# Binding a Winged Helix Protein: Substitutions in a 74-Residue Minibinder

The target is a winged helix DNA-binding protein from Aurantiacibacter, possibly just one domain of it.

Target sequence: MAKNNDRLGRMFGDAYELWQRETYGGLAADGMSDIRPAHSPVFRHISARGSRVVDLAQLAGMTKQSMAYLVNSLAEAGYVQVESDPQDGRARLVRLTAKGEQADKTLASRSRAFEARVQHSIGAERMEDLKSLVAAVLDAHGGDLDR

Starting binder: SEREEAEALVERLKRTLAARGMSEPRVALGAYVLRRLYASRDEDEREELRAEVRRFVDALGSDPATAELLRRIL

Computed backbone of the complex, before any changes:
């Protein structure tokens, strides 16, 4: 059994799931009960000019079909709009609507609040150290993943 | 391209911070924040990220070279 000694990957996954719960949990009170943690790959990767579904899927490490399902769910709820790519009619472009932009702002605010709680718990110096080390890992090994 | 131009500015920031003795992890954090700024669609987030980049550069001192760097990247 190989899983007993893989601590870093498990820790990253647990920390990411914690962030998802703190950021996406309780959105029903903000009138956004149709956004769930599973939608985070869309909000995390969609660009200001719009994104192709295939590009979002690649950035998120998901199949195009799985990403299209998430995008369609958000489109049905009015957070994104989907249109044909003028340069490739087979491709779909996804943009945030005004409702989607407001949701994005709410999510960003909740993420900042989570960060503030962590900083209160471990102190500003240790928080900056944590961020710096994660950034160093990404810089050395991640290439352009954070685009 | 716009992406190439953004990465050139990120590399300029990294080289300047490193030349001034900032540790590699902190240089990486500065670069990460600047990339986030260039990718952000939210003006409130952009203002916060811009302020954070400014704090990284201001920690180096208030000489003309740092002021020019800030003008180029912000």
């Amino acid at each position: 059994m190989a899983k007993n000694n893989d601590r870093l990957g498990r820790m990253f996954g647990d920390a990411y799931e914690l962030w998802q719960r703190e950021t996406y949990g309780g959105l029903a009170a903000d009138g956004m009960s149709d956004i769930r943690p599973a939608h985070s790959p869309v909000f995390r990767h969609i660009s200001a000019r719009g994104s192709r579904v295939v590009d979002l899927a690649q950035l998120a490490g998901m199949t195009k079909q799985s990403m299209a399902y998430l995008v369609n769910s958000l489109a049905e709820a009015g957070y994104v709009q989907v249109e044909s790519d003028p340069q490739d009619g087979r491709a779909r472009l996804v943009r945030l609507t005004a409702k989607g932009e407001q949701a994005d702002k709410t999510l960003a605010s909740r993420s900042r609040a989570f960060e503030a709680r962590v900083q209160h718990s471990i102190g500003a110096e240790r928080m900056e150290d944590l961020k710096s080390l994660v950034a160093a890992v990404l810089d050395a090994h991640g290439g352009d993943l954070d685009r | 391209s716009e992406r190439e131009e953004a990465e050139a500015l990120v590399e300029r920031l990294k080289r300047t911070l490193a030349a001034r003795g900032m540790s590699e992890p902190r240089v990486a954090l500065g670069a990460y924040v600047l990339r986030r700024l260039y990718a952000s669609r939210d003006e409130d987030e952009r203002e916060e990220l811009r302020a954070e980049v400014r704090r990284f550069v201001d920690a180096l001192g208030s000489d003309p070279a740092t002021a020019e760097l800030l003008r180029r990247i912000l």

Every structure and every outcome below is a structure model's prediction; none has been tested in the lab.

1. Two binder residues on helix 2 change together. P25 packs on the target's S132, and Y32 packs on its L138. Which direction does the predicted affinity for the target move with P25Y and Y32H? Sharply downward, so the starting design remains the running best. The model no longer settles on a trustworthy placement, so there are no new contacts to read. One plausible factor is that histidine is more polar than tyrosine, a poorer match for L138, but the two substitutions can't be separated.

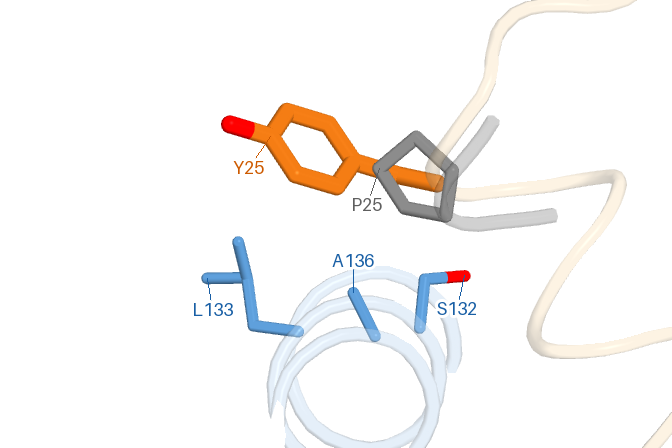
The P25Y substitution, with the old side chain in gray, the new one in orange and target residues S132, L133 and A136 in blue. Only one of the repeated predictions is pictured each time, with dashes for its possible hydrogen bonds; some don't hold up in repeat predictions, and the text doesn't count them.

2. K14, on the binder's helix 1, forms a salt bridge with the target's D139. D42, in the loop before helix 3, only grazes K105. Suppose someone swapped in K14E and D42M. Would that be an upgrade for predicted binding? No, a severe downgrade, and the running best stays. The mutant has no reliable docked position. K14E probably hurts, since it sets a negative charge where a positive one had been paired with D139. What D42M adds is unknown.

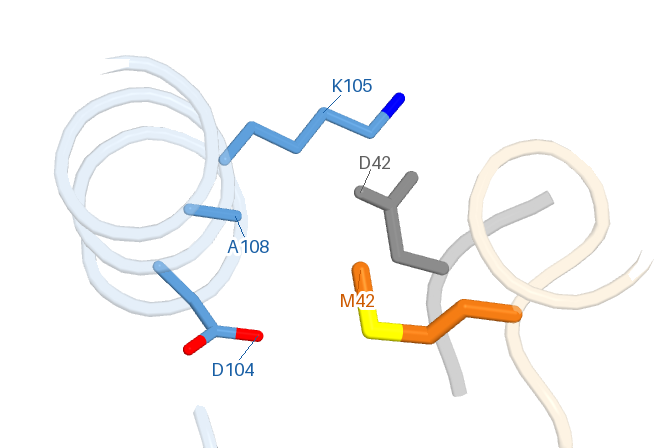
The D42M substitution, shown with target residues D104, K105 and A108.

3. This mutant combines R3K, P25F and A28M. R3, on helix 1, pairs with the target's D144 and packs on R147, though the two arginines also bring like charges close. P25 packs on S132, and A28, on helix 2, packs on A135, A136 and D139. Is this trio something I'd regret ordering, binding-wise? Probably; predicted binding gets much worse, and the running best is unchanged. No dependable pose comes back. R3K keeps the positive charge, so the larger side chains at 25 and 28 may be the bigger problem, perhaps through crowding.

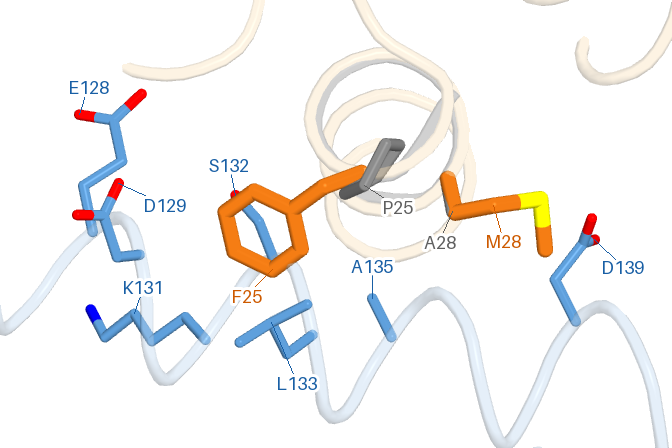
The P25F and A28M substitutions, laid onto the earlier design's pose, with target residues E128, D129, K131, S132, L133, A135 and D139.

4. Now four substitutions: E2R, R26E, A28Q and Y32I. E2 pairs with the target's R49 and R26 with its E128, both through salt bridges. A28 packs on A135, A136 and D139, and Y32 on L138. Do these strengthen how the binder is predicted to hold onto the target? No, binding gets far weaker, and the running best stays put. The model can't place the mutant with confidence. Two of the substitutions set like charges against each other, E2R facing R49 and R26E facing E128, which likely contributes.

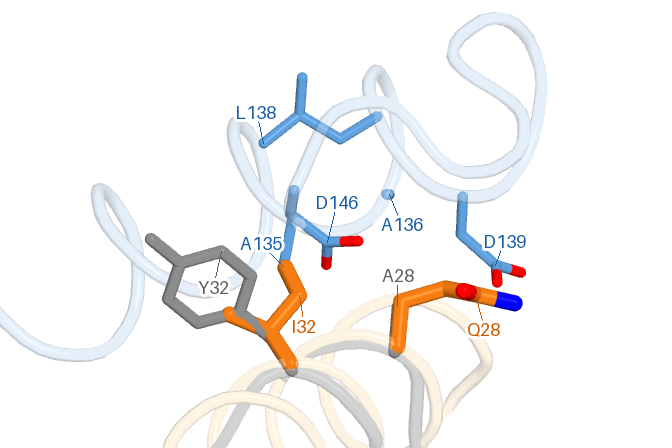
The A28Q and Y32I substitutions, laid onto the earlier design's pose, with target residues A135, A136, L138, D139 and D146.

5. L29, on helix 2, packs on the target's K131, S132 and A135. F56, on helix 3, just brushes E128, while E7 on helix 1 and S62 in a loop have no steady target contact. Would you expect E7R, L29Y, F56Y and S62V to destabilise the binder–target complex? Yes, the complex is predicted to be much less stable, and the running best holds. The mutant finds no convincing pose. Nothing here shows which of the four is responsible, and the contacts of the old residues don't settle it.

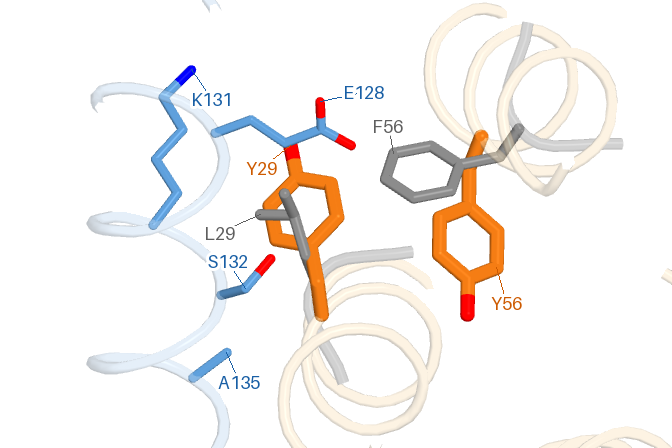
The L29Y and F56Y substitutions, shown with target residues E128, K131, S132 and A135.

6. L29Y returns, this time with E52Q. L29 still packs on K131, S132 and A135; E52, on helix 3, has no steady target contact. Which direction does the predicted affinity for the target move with this pair? Upward, and this mutant becomes the running best. Y29 keeps all three of leucine's contacts and adds E128. Tyrosine is larger and carries a polar hydroxyl, which probably suits this mixed patch. The gain comes even though E2 loses its salt bridge with R49 and R41 loses its contacts with I46 and S47. E52Q may contribute too.

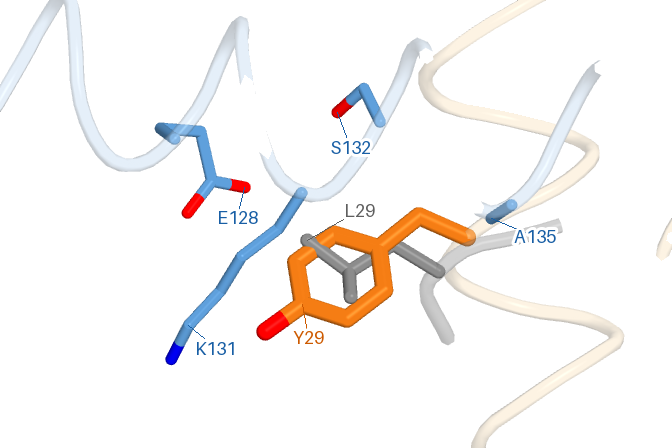
The L29Y substitution, shown with target residues E128, K131, S132 and A135.

7. From the new running best, A28H and Y29F change neighbours on helix 2. A28 packs on the target's A135, A136 and D139; Y29 packs on E128, K131, S132 and A135. Suppose someone swapped in both. Would that be an upgrade for predicted binding? No, a steep downgrade, so the running best stays. No trustworthy pose emerges. Histidine is much bigger than alanine and may not fit against the target's two alanines. Phenylalanine keeps the ring but drops the hydroxyl, and its share of the damage is unclear.

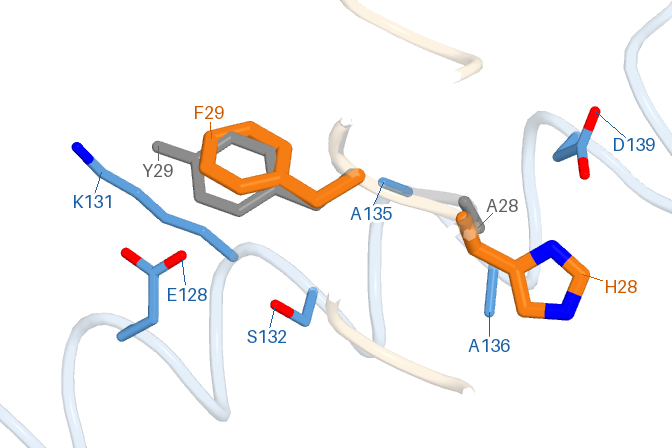
The Y29F and A28H substitutions, shown with target residues E128, K131, S132, A135, A136 and D139.

8. P25 now packs on both S132 and L133, and R35, on helix 2, pairs with the target's D139. R41, in the loop, sits near the like-charged R49, and F56 only grazes E128. Is the set P25Q, R35N, R41D and F56N something I'd regret ordering, binding-wise? Probably; predicted binding gets much worse, and the running best is kept. The model offers no reliable placement. Two positive charges disappear, one of them paired with D139, which may matter on a target surface with several acidic residues.

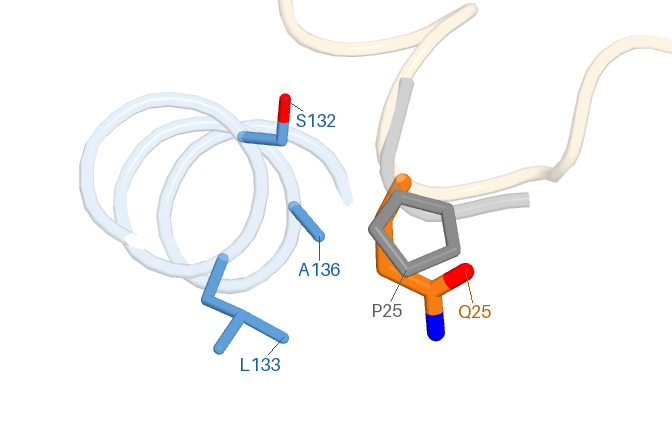
The P25Q substitution, shown with target residues S132, L133 and A136.

9. None of the next three residues has a steady target contact: A31 on helix 2, L60 on helix 3 and I73 on helix 4. Do A31G, L60V and I73V strengthen how the binder is predicted to hold onto the target? Yes, they strengthen it, and this mutant becomes the running best. The three new residues still don't touch the target. Elsewhere, R41 packs on S47 again, while E11 comes close to the like-charged D139. These small shifts don't clearly explain the gain.

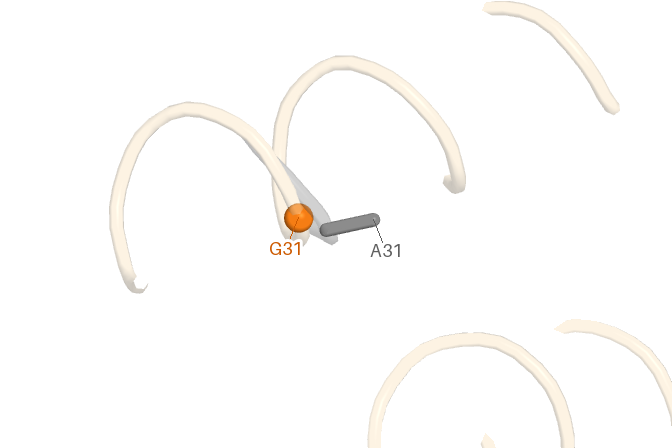
The A31G substitution, with no target residue close enough to be drawn.

10. E7Y and A28D come next. E7 has no steady target contact, while A28 packs on the target's A135, A136 and D139. Would you expect them to destabilise the binder–target complex? Yes, the complex is predicted to be far less stable, and the running best stays. The mutant has no pose worth trusting. A28D puts a negative charge where alanine had packed against D139, so repulsion is a likely factor. E7Y can't be ruled out.

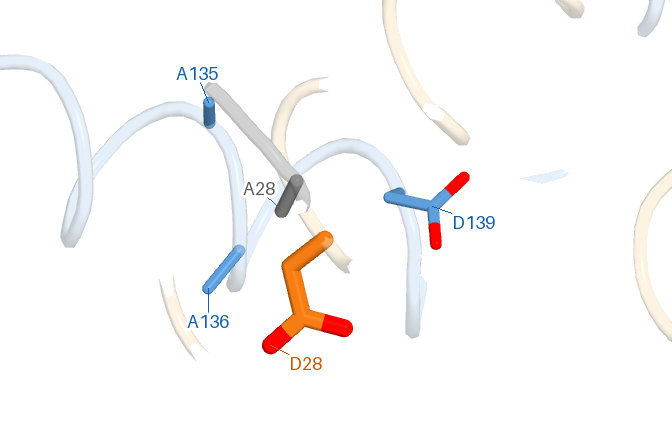
The A28D substitution, shown with target residues A135, A136 and D139.

11. G30, on helix 2, and D63, in a loop, both lack steady target contacts. Which direction does the predicted affinity for the target move with G30A and D63S? Nowhere, or nearly so; the running best is retained. Neither new residue reaches the target. R35 loses its salt bridge with D139 and R41 its packing on S47, but E11 also moves out of its like-charge closeness to D139. These changes may roughly cancel.

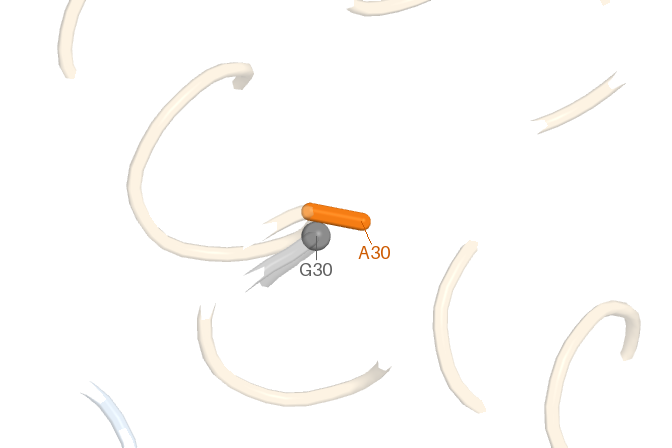
The G30A substitution, with no target residue close enough to be drawn.

12. R26 pairs with the target's E128, and A28 packs on A135, A136 and D139. E7 and E24, on helices 1 and 2, have no steady target contact. Suppose someone swapped in E7Q, E24K, R26K and A28Q. Would that be an upgrade for predicted binding? No, a drastic downgrade, and the running best stays. No confident placement survives. Since R26K preserves the positive charge, losing charge there can't be the explanation. The bulkier, polar glutamine at 28 is a reasonable suspect, though not an isolated one.

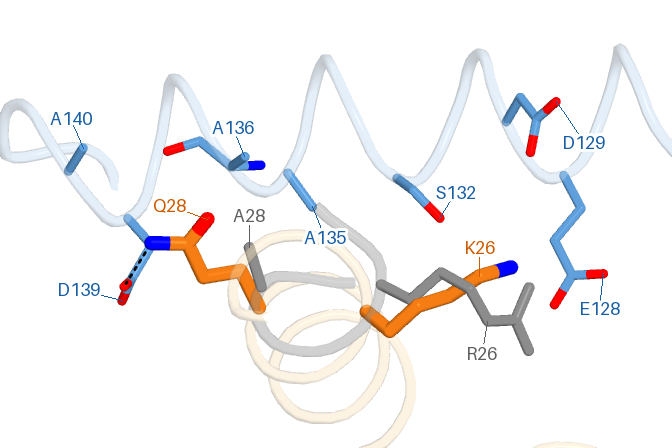
The A28Q and R26K substitutions, shown with target residues E128, D129, S132, A135, A136, D139 and A140.

13. Here A28L is joined by E7D and F56M. A28 again packs on A135, A136 and D139, F56 grazes E128, and E7 has no steady contact with the target. Is this mutant something I'd regret ordering, binding-wise? Probably; predicted binding falls a long way, and the running best is unchanged. The model can't dock it convincingly. Leucine is greasy, like alanine, but larger, so size rather than polarity may be the difficulty at 28.

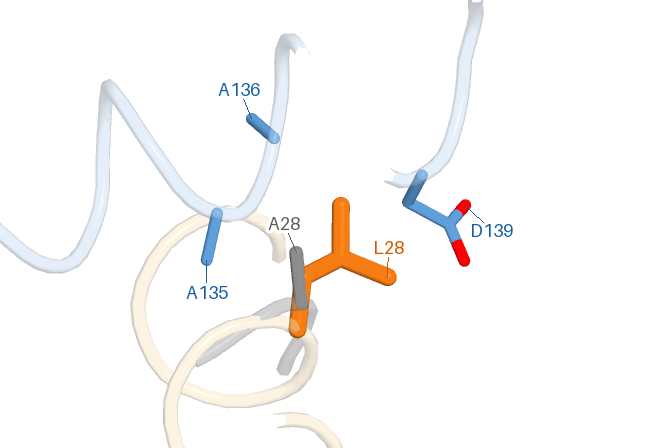
The A28L substitution, shown with target residues A135, A136 and D139.

14. R26 pairs with E128 and Y32 packs on L138, while D42 currently has no steady target contact. Do R26E, Y32K and D42K strengthen how the binder is predicted to hold onto the target? No, binding becomes much weaker, and the running best remains. There is no dependable pose to inspect. R26E sets a negative charge against E128, and Y32K trades an aromatic ring for a charged chain beside a leucine. Either could contribute.

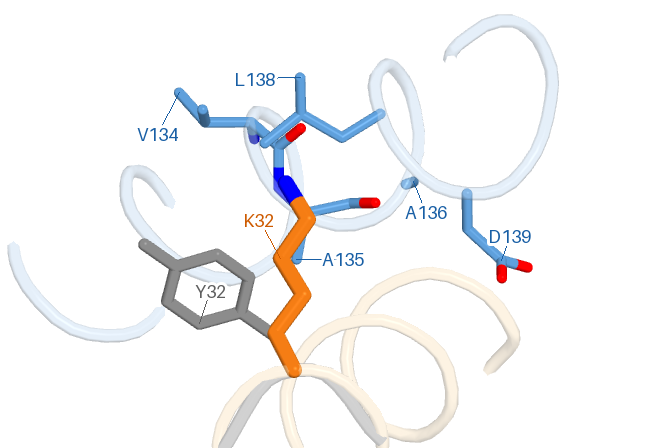
The Y32K substitution, laid onto the earlier design's pose, with target residues V134, A135, A136, L138 and D139.

15. L13, on helix 1, has no steady target contact, and F56 only skims E128. Would you expect L13F and F56Y to destabilise the binder–target complex? No, predicted stability stays about the same, and so does the running best. Y56 now packs on E128 and hydrogen-bonds to it, as its added hydroxyl allows. D42 and D44 also gain salt bridges with R112, but R35 loses its own with D139. New contacts do not guarantee a better mutant.

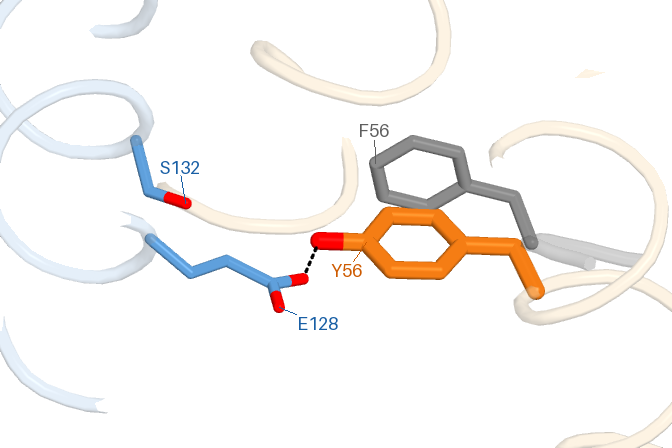
The F56Y substitution, shown with target residues E128 and S132.

16. Y32 packs on the target's L138, and E24 has no steady target contact. Which direction does the predicted affinity for the target move with E24G and Y32F? It barely moves, and the running best stays. F32 loses the packing on L138 and only grazes A135, while R41 lets go of S47. Phenylalanine keeps the aromatic ring and lacks only the hydroxyl, which may be why the change is tolerated.

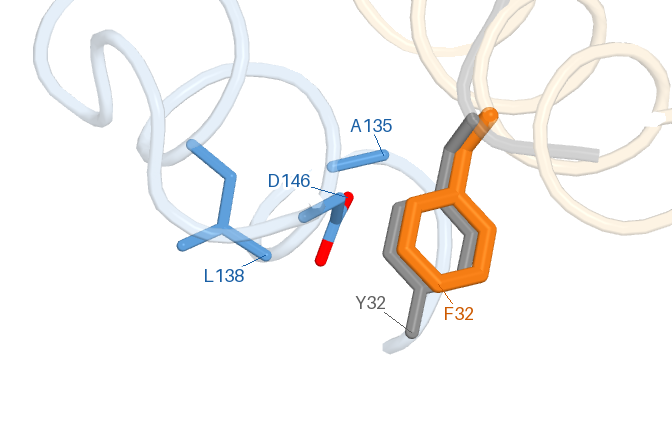
The Y32F substitution, shown with target residues A135, L138 and D146.

17. R3 now packs on R147, P25 packs on S132 and L133, and R26 pairs with E128. Suppose someone swapped in R3E, P25S and R26T. Would that be an upgrade for predicted binding? No, a very large downgrade, and the running best stays. This time some contacts can be read. S25 keeps both of proline's contacts, but E3 and T26 have none that are steady. Y32 and R35 also lose theirs, while D42 and D44 pick up R112. Losing the R26–E128 salt bridge is a likely part of the cost, since threonine has no charge.

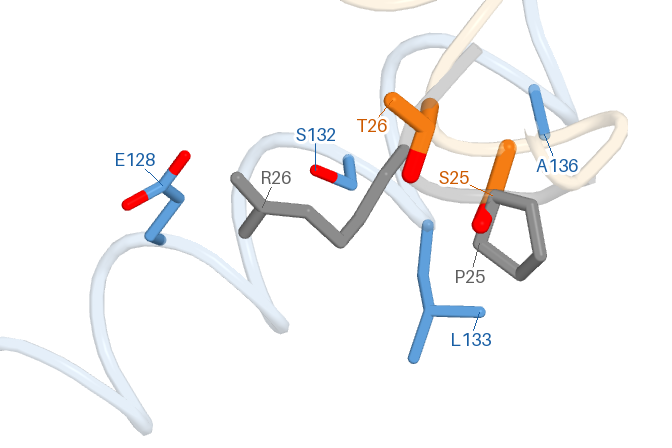
The P25S and R26T substitutions, shown with target residues E128, S132, L133 and A136.

18. E24, G30, D42 and S62 all lack steady target contacts in the running best. Is the set E24Q, G30A, D42Q and S62V something I'd regret ordering, binding-wise? No, it improves predicted binding, and this mutant becomes the running best. Q42 hydrogen-bonds to the target's D104 and packs on K105; the other three still touch nothing. Glutamine is neutral, so it can sit beside D104 without the repulsion aspartate would bring. That probably helps, though the others may too. R35 loses its salt bridge with D139.

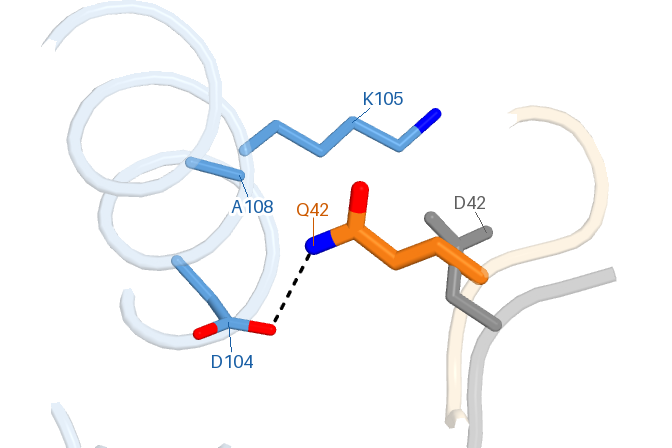
The D42Q substitution, shown with target residues D104, K105 and A108.

19. K14 pairs with D139, R35 sits near the like-charged R147, and Q42 bonds to D104 and packs on K105. Do K14M, R35K and Q42R strengthen how the binder is predicted to hold onto the target? No, binding gets far weaker, and the running best stays. The model finds no reliable pose. K14M removes the charge that pairs with D139, and Q42R brings a positive charge near K105; either may contribute.

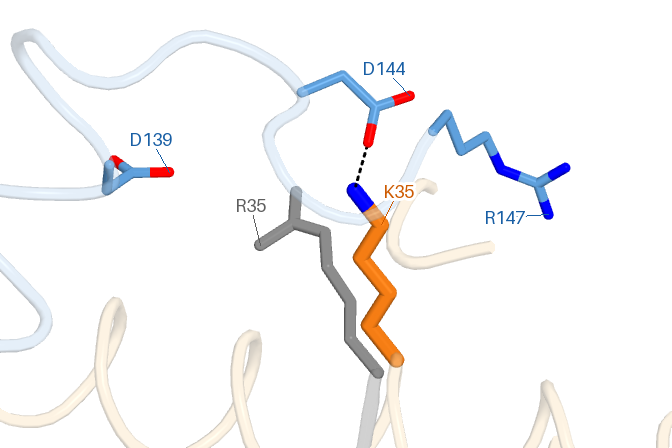
The R35K substitution, shown with target residues D139, D144 and R147.

The overall best is the mutant carrying E24Q, G30A, D42Q and S62V on top of the earlier gains. It is predicted to bind far better than the starting design.

Final binder: SEREEAEALVERLKRTLAARGMSQPRVAYAGYVLRRLYASRQEDEREELRAQVRRFVDAVGVDPATAELLRRVL

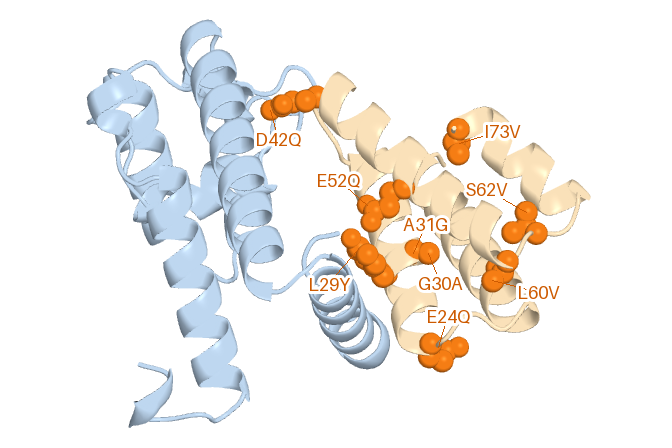
The whole final complex, with the target in pale blue, the binder in pale orange and the side chains that differ from the start as orange spheres.

What does this target want from a binder? The predictions favor a helix 2 that lies against the target's 128–139 stretch. Position 28 looks the strictest: the final design keeps a small alanine against A135, A136 and D139, and every mutant with a larger residue there fails, though always alongside other substitutions. Position 29 favors tyrosine, which touches E128, K131, S132 and A135. Position 32 favors an aromatic ring near L138: phenylalanine is tolerated, while mutants with histidine, isoleucine or lysine do badly.

Charge matters around these contacts. The predictions favor keeping R26 opposite E128 and K14 opposite D139, and avoiding negative charge at either position. Even lysine at 26 appears only in a failed mutant, but A28Q came with it. Proline at 25 is the safe choice, since no mutant replacing it does well, although serine keeps its contacts. In the loop, R41 reaches D104 and the backbone of F43 and I46, and a neutral, polar glutamine at 42 suits D104 and K105. The salt bridge between R35 and D139 seems dispensable, as it is absent from the final design.

Residues away from the interface deserve care too. All four mutants that change E7 fail, though never with E7 changed alone, while several other substitutions that touch nothing accompany gains. The predictions favor changing such positions in small sets, so that each effect can be told apart.